# Side-chain swaps in a nanobody against ribosomal protein bS16

The starting design is a 118-residue nanobody that sits against its target using both its binding loops (the CDRs) and part of its framework. The target is small ribosomal subunit protein bS16 from Rickettsia bellii. All structures here are computed rather than measured, so read every effect on binding as a prediction.

Target sequence: MAVKIRLARGGAKKRPFYRVVVANATAPRDGDFLEKVGTYNPMLAKDSNERVVLKADRVEYWLKSGAKPTDRVARFIEQAGIALPEKVKKEMEVKLKNRKAKPSKKEAKEA

Starting design: EVQLVESGGGLVQPGGSLTLSCAASGSISGIYNTAWYRQAPGKKRELVAGIYFHGVTSYADSVKGRFTISRDNAKNSVYLQMNSLRAEDTAVYYCAVILSISYGPSHWGQGTLVTVSS

Modelled complex:
Amino acid sequence: MAVKIRLARGGAKKRPFYRVVVANATAPRDGDFLEKVGTYNPMLAKDSNERVVLKADRVEYWLKSGAKPTDRVARFIEQAGIALPEKVKKEMEVKLKNRKAKPSKKEAKEA
Amino acid sequence: EVQLVESGGGLVQPGGSLTLSCAASGSISGIYNTAWYRQAPGKKRELVAGIYFHGVTSYADSVKGRFTISRDNAKNSVYLQMNSLRAEDTAVYYCAVILSISYGPSHWGQGTLVTVSS
């Protein structure tokens, strides 16, 4: 079973936030999940320690079990000081290299 | 302003051990995570080990089983015990604090050099 770690919208009315969840890759975005491993509240200031919260031990467990984080979640994991598996880190490095190699829209127009 | 002071680096033979220390000077209220990073010449700074506010630890694959991170809350200090050192562990080691996951590491020490050589 392919398993992902991804964002899912939180349930509170008028309090938009996201859960960081582990789910089967085929599950609907807002459907059932296997485990909630964190939260993301974009309404909080970036320097708030509650804006992104991760259960580090559960995240590490699922990563070792082969769960694949989305790009956004992988960045949160890295920023939290939680080690990513080498395979995931290499995939992120390739994506960053490819993005930096492309000129900006303004630069491409001038060229 | 939070200041971090690393110590414990030095020259050691392969297979040897070192203990790195990171002491915070000044206010450290609100610190959630402390981590050790390292940077070898010509390479990007990389995470070595982290310790989260509730004591959970994480280790890079390259150091797992050899390095141990620990924290002494009464002394506002974090330690990295490095055993079975190898030449590839040669780097400047930095202590960093993570106050907010959104920003990642925000305060860094000056670094302490670890050289593993015969």

Numbering is sequential along each chain and follows no antibody scheme. In CDR3, Ile101 rests in a largely hydrophobic patch formed by target Val52, Val53, Leu54, Phe76, Gln79 and Ala80, while its neighbors reach the target loop around Lys46. Framework Leu47 covers target Gly81, Ile82 and Ala83, and CDR2 meets the target helix carrying Ala56 and Asp57.

Every swap is in the binder. Each mutant is compared with the reference, the best design up to that point.

## p.Phe53Ser + p.Tyr59Lys

In CDR2, Phe53 has no lasting contact with the target, and Tyr59 only grazes target Ala83. Together, the swaps are predicted to be beneficial, and this mutant becomes the reference.

Ser53 remains unengaged, Lys59 brushes target Glu60 and Ala83, and binder Tyr52 gains a hydrogen bond to the backbone of target Gly81. A positive charge near Glu60 may help, as may removing an unused aromatic ring, but neither swap can be credited alone.

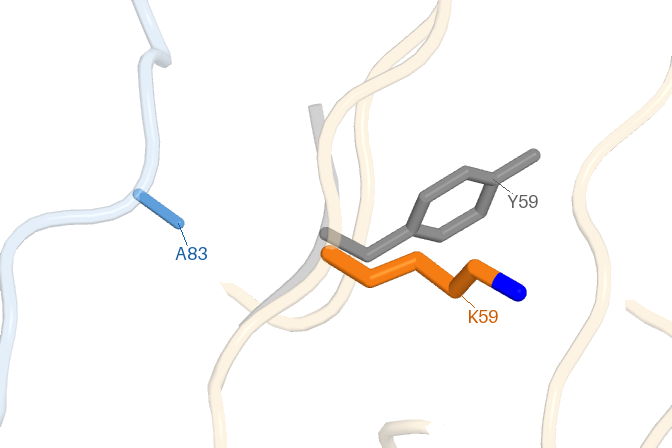
The p.Tyr59Lys swap beside target Ala83, with the old side chain gray, the new one orange and the target blue. Here and below, any dashes link polar atoms that lie close in one sampled model; the text goes by what most predictions agree on, which may be fewer bonds.

## p.Ser58Arg + p.Ser100Arg

Ser58 in CDR2 hydrogen-bonds to target Glu60 and the backbone of Ala83, while Ser100 in CDR3 skims target Lys46, Ser48 and Asn49. The mutant is predicted to bind far more weakly, so the reference stands.

No reliable binding pose emerges. Arginine probably cannot reproduce the close-range bonds of Ser58, and at position 100 it would bring positive charge toward target Lys46. Either could be responsible.

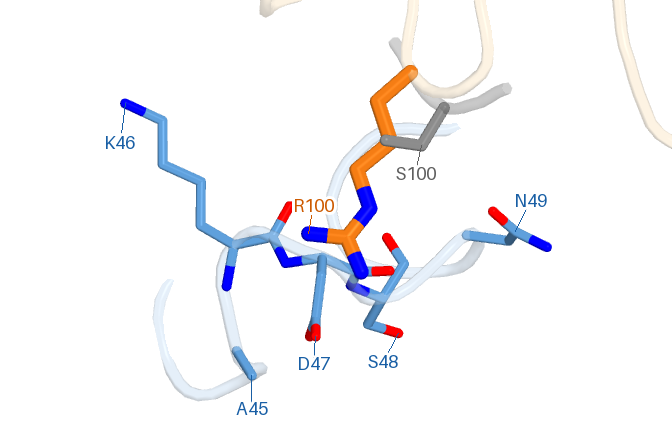
The p.Ser100Arg swap overlaid on the reference pose, with target residues Ala45 through Asn49.

## p.Tyr32Asp + p.Leu99His

Tyr32 in CDR1 lies against target Ala80, and Leu99 in CDR3 just reaches target Asn49. This pair is predicted to be strongly deleterious and is dropped.

The binder can no longer be placed with confidence. Burying aspartate against a nonpolar surface would be costly, though the histidine might also disturb CDR3.

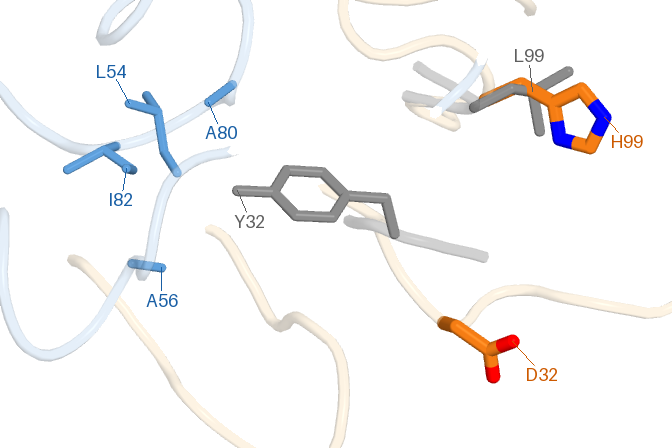
The p.Tyr32Asp + p.Leu99His mutant overlaid on the reference pose, with target Leu54, Ala56, Ala80 and Ile82.

## p.Thr57Asn

Thr57 in CDR2 makes only glancing contact with target Glu60. Asparagine here is expected to reduce affinity sharply, and threonine stays.

The mutant's pose is uncertain, and so slight a contact does not explain the loss. Threonine branches at its beta carbon and favors an extended backbone, so it may hold its neighbors in position.

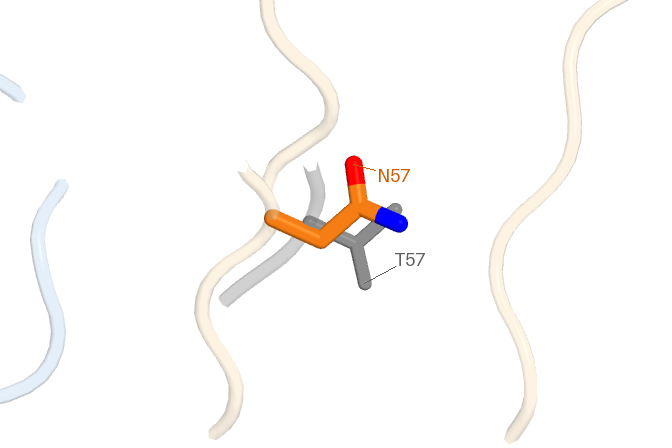
The p.Thr57Asn swap overlaid on the reference pose, with no target residue near enough to draw.

## p.Tyr103Arg

Tyr103 in CDR3 leans on target Lys46 and Asp47. With arginine, the design is predicted to bind more tightly and takes over as the reference.

Arg103 keeps the contact with Asp47 alone. Elsewhere, binder Tyr52 loses contact with target Ile82, and binder Val56 with target Asp57. Attraction between arginine and aspartate plausibly outweighs these losses, although no salt bridge is evident.

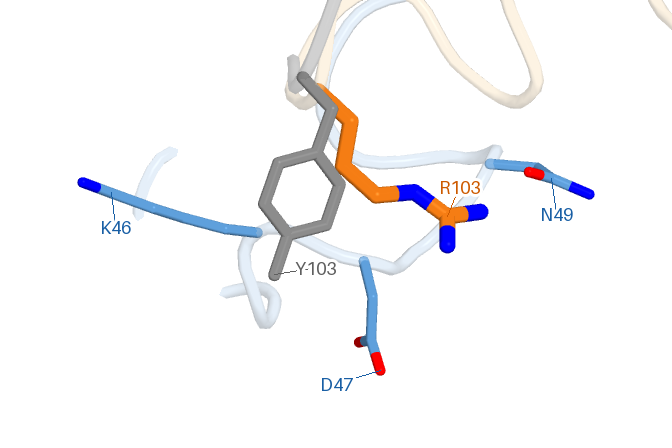
The p.Tyr103Arg swap with target Lys46, Asp47 and Asn49.

## p.Gly104Ser

Gly104 in CDR3 lightly touches target Gln79. The swap is predicted to be highly deleterious and is not kept.

The modeled complex has no dependable arrangement. Glycine allows backbone angles that other residues resist, so even serine may distort the loop or crowd the target.

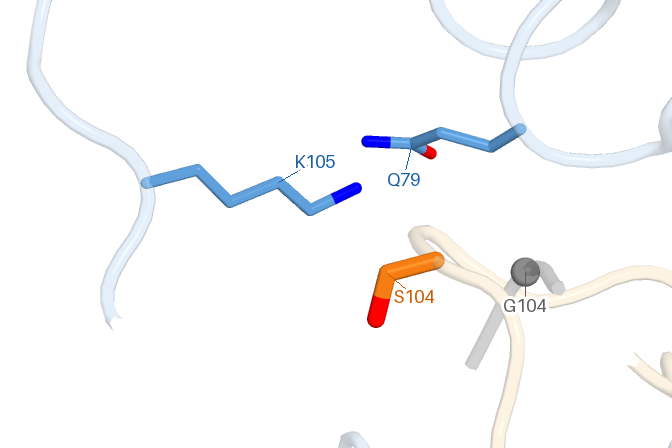
The p.Gly104Ser swap with target Gln79 and Lys105.

## p.Thr57Met

Thr57, still at the fringe of target Glu60, now becomes methionine. Much weaker binding is predicted, leaving the reference unchanged.

No convincing pose is found. Polar asparagine and nonpolar methionine fare alike, which suggests that threonine's compact, branched shape matters more than polarity.

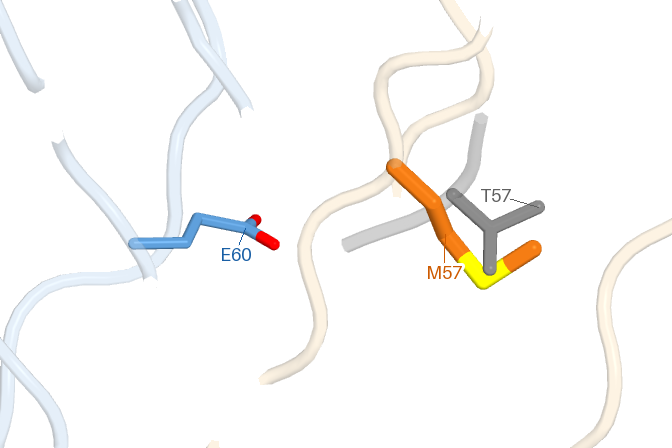
The p.Thr57Met swap overlaid on the reference pose, with target Glu60.

## p.Ser102Lys

Ser102 in CDR3 nestles against target Lys46 and Arg51, and its backbone hydrogen-bonds to target Gln79. Lysine is expected to reduce affinity greatly, so serine remains.

The backbone bond and the Arg51 contact survive, but Lys102 puts its charge close to target Arg51 and Arg72. Repulsion is the likely cost.

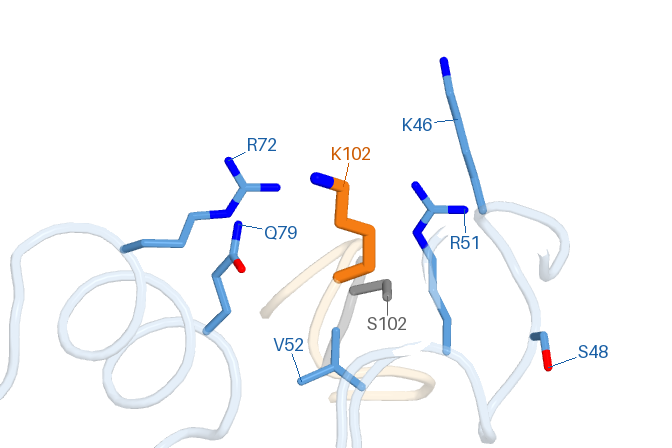
The p.Ser102Lys swap with target residues including Lys46, Arg51, Arg72 and Gln79.

## p.Tyr52Phe

Tyr52 in CDR2 rests on target Ala56 and hydrogen-bonds to the backbone of target Ala80 and Gly81. Removing its hydroxyl is expected to enhance affinity, and this mutant is the new reference.

Phe52 contacts target Ala56 and Ile82. Binder Tyr32 gains a hydrogen bond to the backbone of target Leu54, and binder Val56 regains target Asp57. A buried hydroxyl must repay the cost of leaving water, and here a plain ring may settle into the nonpolar surface more favorably.

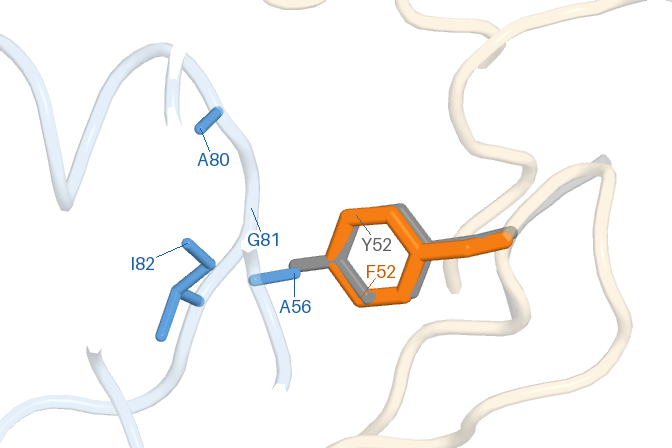
The p.Tyr52Phe swap with target Ala56, Ala80, Gly81 and Ile82.

## p.Ile98Pro + p.Ser102Asn

Within CDR3, Ile98 contacts target Ala80, while Ser102 meets target Lys46, Arg51 and Gln79. The combination is predicted to be severely deleterious and is set aside.

Its placement on the target is unresolved. Proline restricts the backbone and could reshape CDR3, while asparagine may be too large for its site. The two effects cannot be separated.

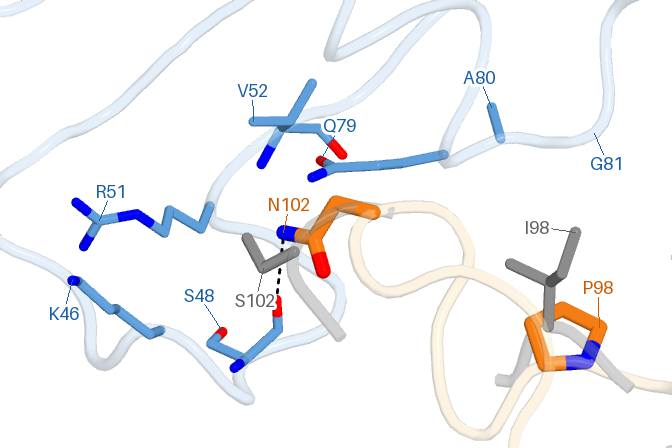
The p.Ile98Pro + p.Ser102Asn mutant with target residues including Lys46, Arg51, Gln79 and Ala80.

## p.Ser58Leu

Ser58 links target Glu60 and the Ala83 backbone through hydrogen bonds. The leucine mutant is predicted to bind much more weakly and goes no further.

It has no trustworthy pose. Leucine adds bulk and removes the hydroxyl, as arginine does in the earlier pair, so this site probably needs a small hydrogen-bonding residue.

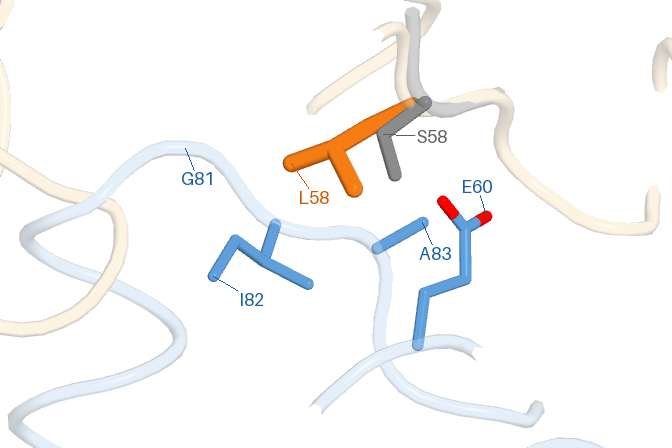
The p.Ser58Leu swap overlaid on the reference pose, with target Glu60, Gly81, Ile82 and Ala83.

## p.Phe52Glu

Phe52 sits against target Ala56 and Ile82. A steep reduction in affinity is expected with glutamate, and the reference keeps its ring.

The mutant cannot be positioned reliably. Glutamate would presumably give up hydrophobic packing and bury a charge without a partner.

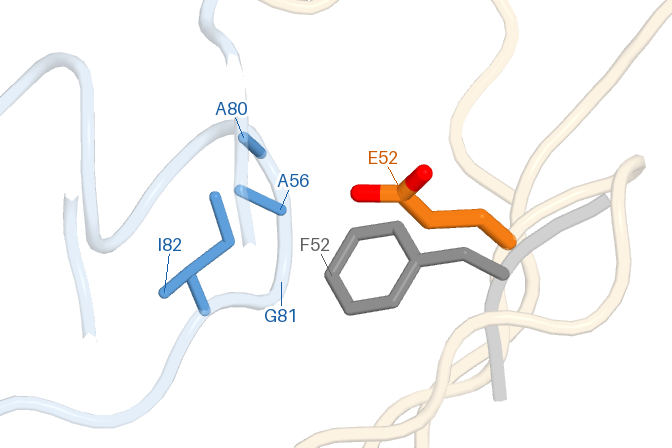
The p.Phe52Glu swap with target Ala56, Ala80, Gly81 and Ile82.

## p.Tyr32His + p.Asn33Ser

In CDR1, Tyr32 touches target Ala80 and hydrogen-bonds to the Leu54 backbone, while Asn33 bonds to the backbone of target Ala80 and Gly81. These swaps are predicted to be deleterious, and neither is retained.

His32 and Ser33 hold on to Ala80 but lose the bonds to Leu54 and Gly81, and binder Ile98 also parts from Ala80. Binder Val56 and Ser58 gain contacts with target Ala56 and Ile82, respectively, and binder Lys64 moves away from the like-charged target Lys64. These gains apparently do not make up for the shorter reach of CDR1.

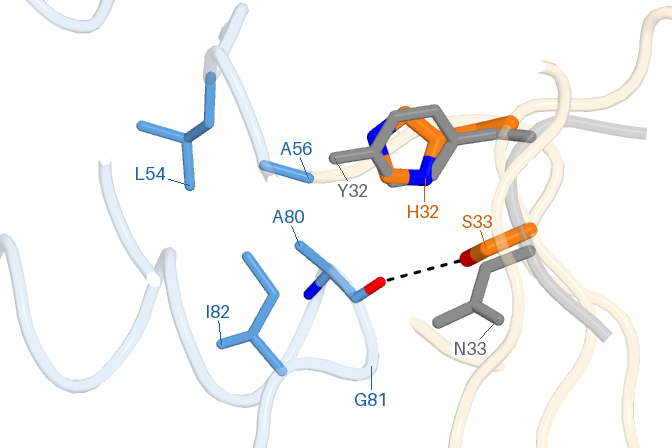
The p.Tyr32His + p.Asn33Ser mutant with target Leu54, Ala56, Ala80, Gly81 and Ile82.

## p.Ser102Lys in the Phe52 background

This swap recurs on a reference that now carries Phe52, with Ser102 still against target Lys46 and Arg51 and bonded to Gln79. The mutant is predicted to bind more weakly and is not adopted.

Lys102 preserves those contacts but again lies near the positive charge of target Arg51. The penalty is milder than before, and repulsion fits both cases.

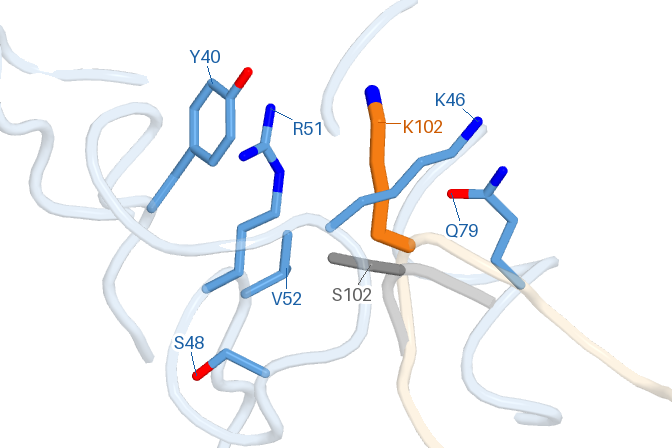
The p.Ser102Lys swap with target residues including Tyr40, Lys46, Arg51 and Gln79.

## p.Ser102Val + p.Arg103Asn

Ser102 engages target Lys46, Arg51 and Gln79, and Arg103 lies against target Asp47. Changing both is expected to reduce affinity, so the reference holds.

Val102 keeps the Arg51 contact and the backbone bond to Gln79 but trades target Lys46 for Val52. Asn103 only skirts target Lys46, Asp47 and Gln79. Losing the positive charge beside Asp47 is a plausible cause, though valine may contribute.

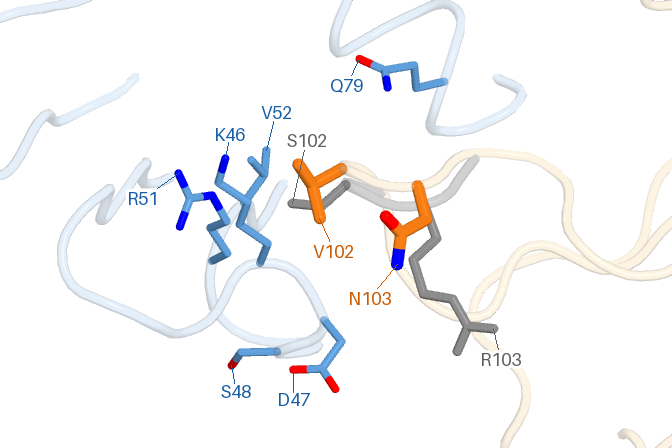
The p.Ser102Val + p.Arg103Asn mutant with target residues including Lys46, Asp47, Arg51, Val52 and Gln79.

## p.Pro105Glu

Pro105 in CDR3 has only marginal contact with target Gln79. Glutamate is predicted to be strongly deleterious, and proline stays.

Glu105 finds no stable partner. Binder Ile98 loses target Ala80, and binder Ser102 gives up its packing against target Lys46 and its bond to Gln79, bonding to the Lys46 backbone instead. Such scattered changes suggest that proline braces the loop.

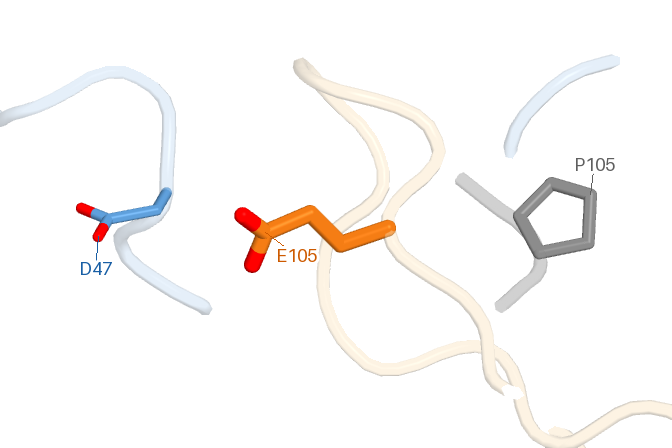
The p.Pro105Glu swap with target Asp47, showing the reference binder overlaid on the mutant's pose.

## The resulting design: p.Tyr52Phe + p.Phe53Ser + p.Tyr59Lys + p.Tyr103Arg

The best design overall is the reference established by p.Tyr52Phe. It is predicted to bind far more tightly than the starting design, and its interface is modeled with confidence.

Final sequence: EVQLVESGGGLVQPGGSLTLSCAASGSISGIYNTAWYRQAPGKKRELVAGIFSHGVTSKADSVKGRFTISRDNAKNSVYLQMNSLRAEDTAVYYCAVILSISRGPSHWGQGTLVTVSS

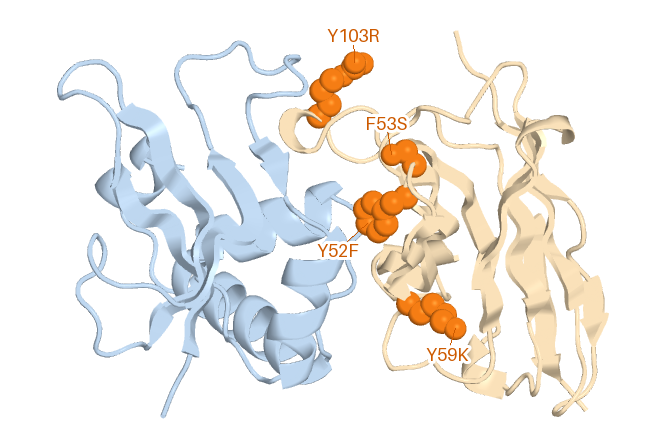
The whole final complex, with the target pale blue, the binder pale orange and the side chains that differ from the start as orange spheres.

## What this target wants from a binder

The predictions favor nonpolar side chains at the center of the interface: binder Ile101 in the patch around target Leu54 and Phe76, Ile98 on target Ala80, and Leu47 and Phe52 around target Ile82. The case for Ile101 and Leu47 rests on contacts alone, since neither is varied. At binder position 52, phenylalanine is preferred to tyrosine and strongly preferred to glutamate.

Around that center, they favor hydrogen bonds to the target backbone from binder Tyr32, Asn33 and the small Ser58, which also bonds to target Glu60. Charge needs precise placement. Arginine suits binder position 103 beside target Asp47, and lysine at 59 is at least compatible with target Glu60, but position 102, next to target Arg51, does better with serine than with lysine.

The predictions argue against bulk at binder position 58, acidic residues on the nonpolar surface, and shortening Tyr32 and Asn33 together. They also favor keeping binder Thr57, Gly104 and Pro105, which hardly contact the target but probably shape the loops that do.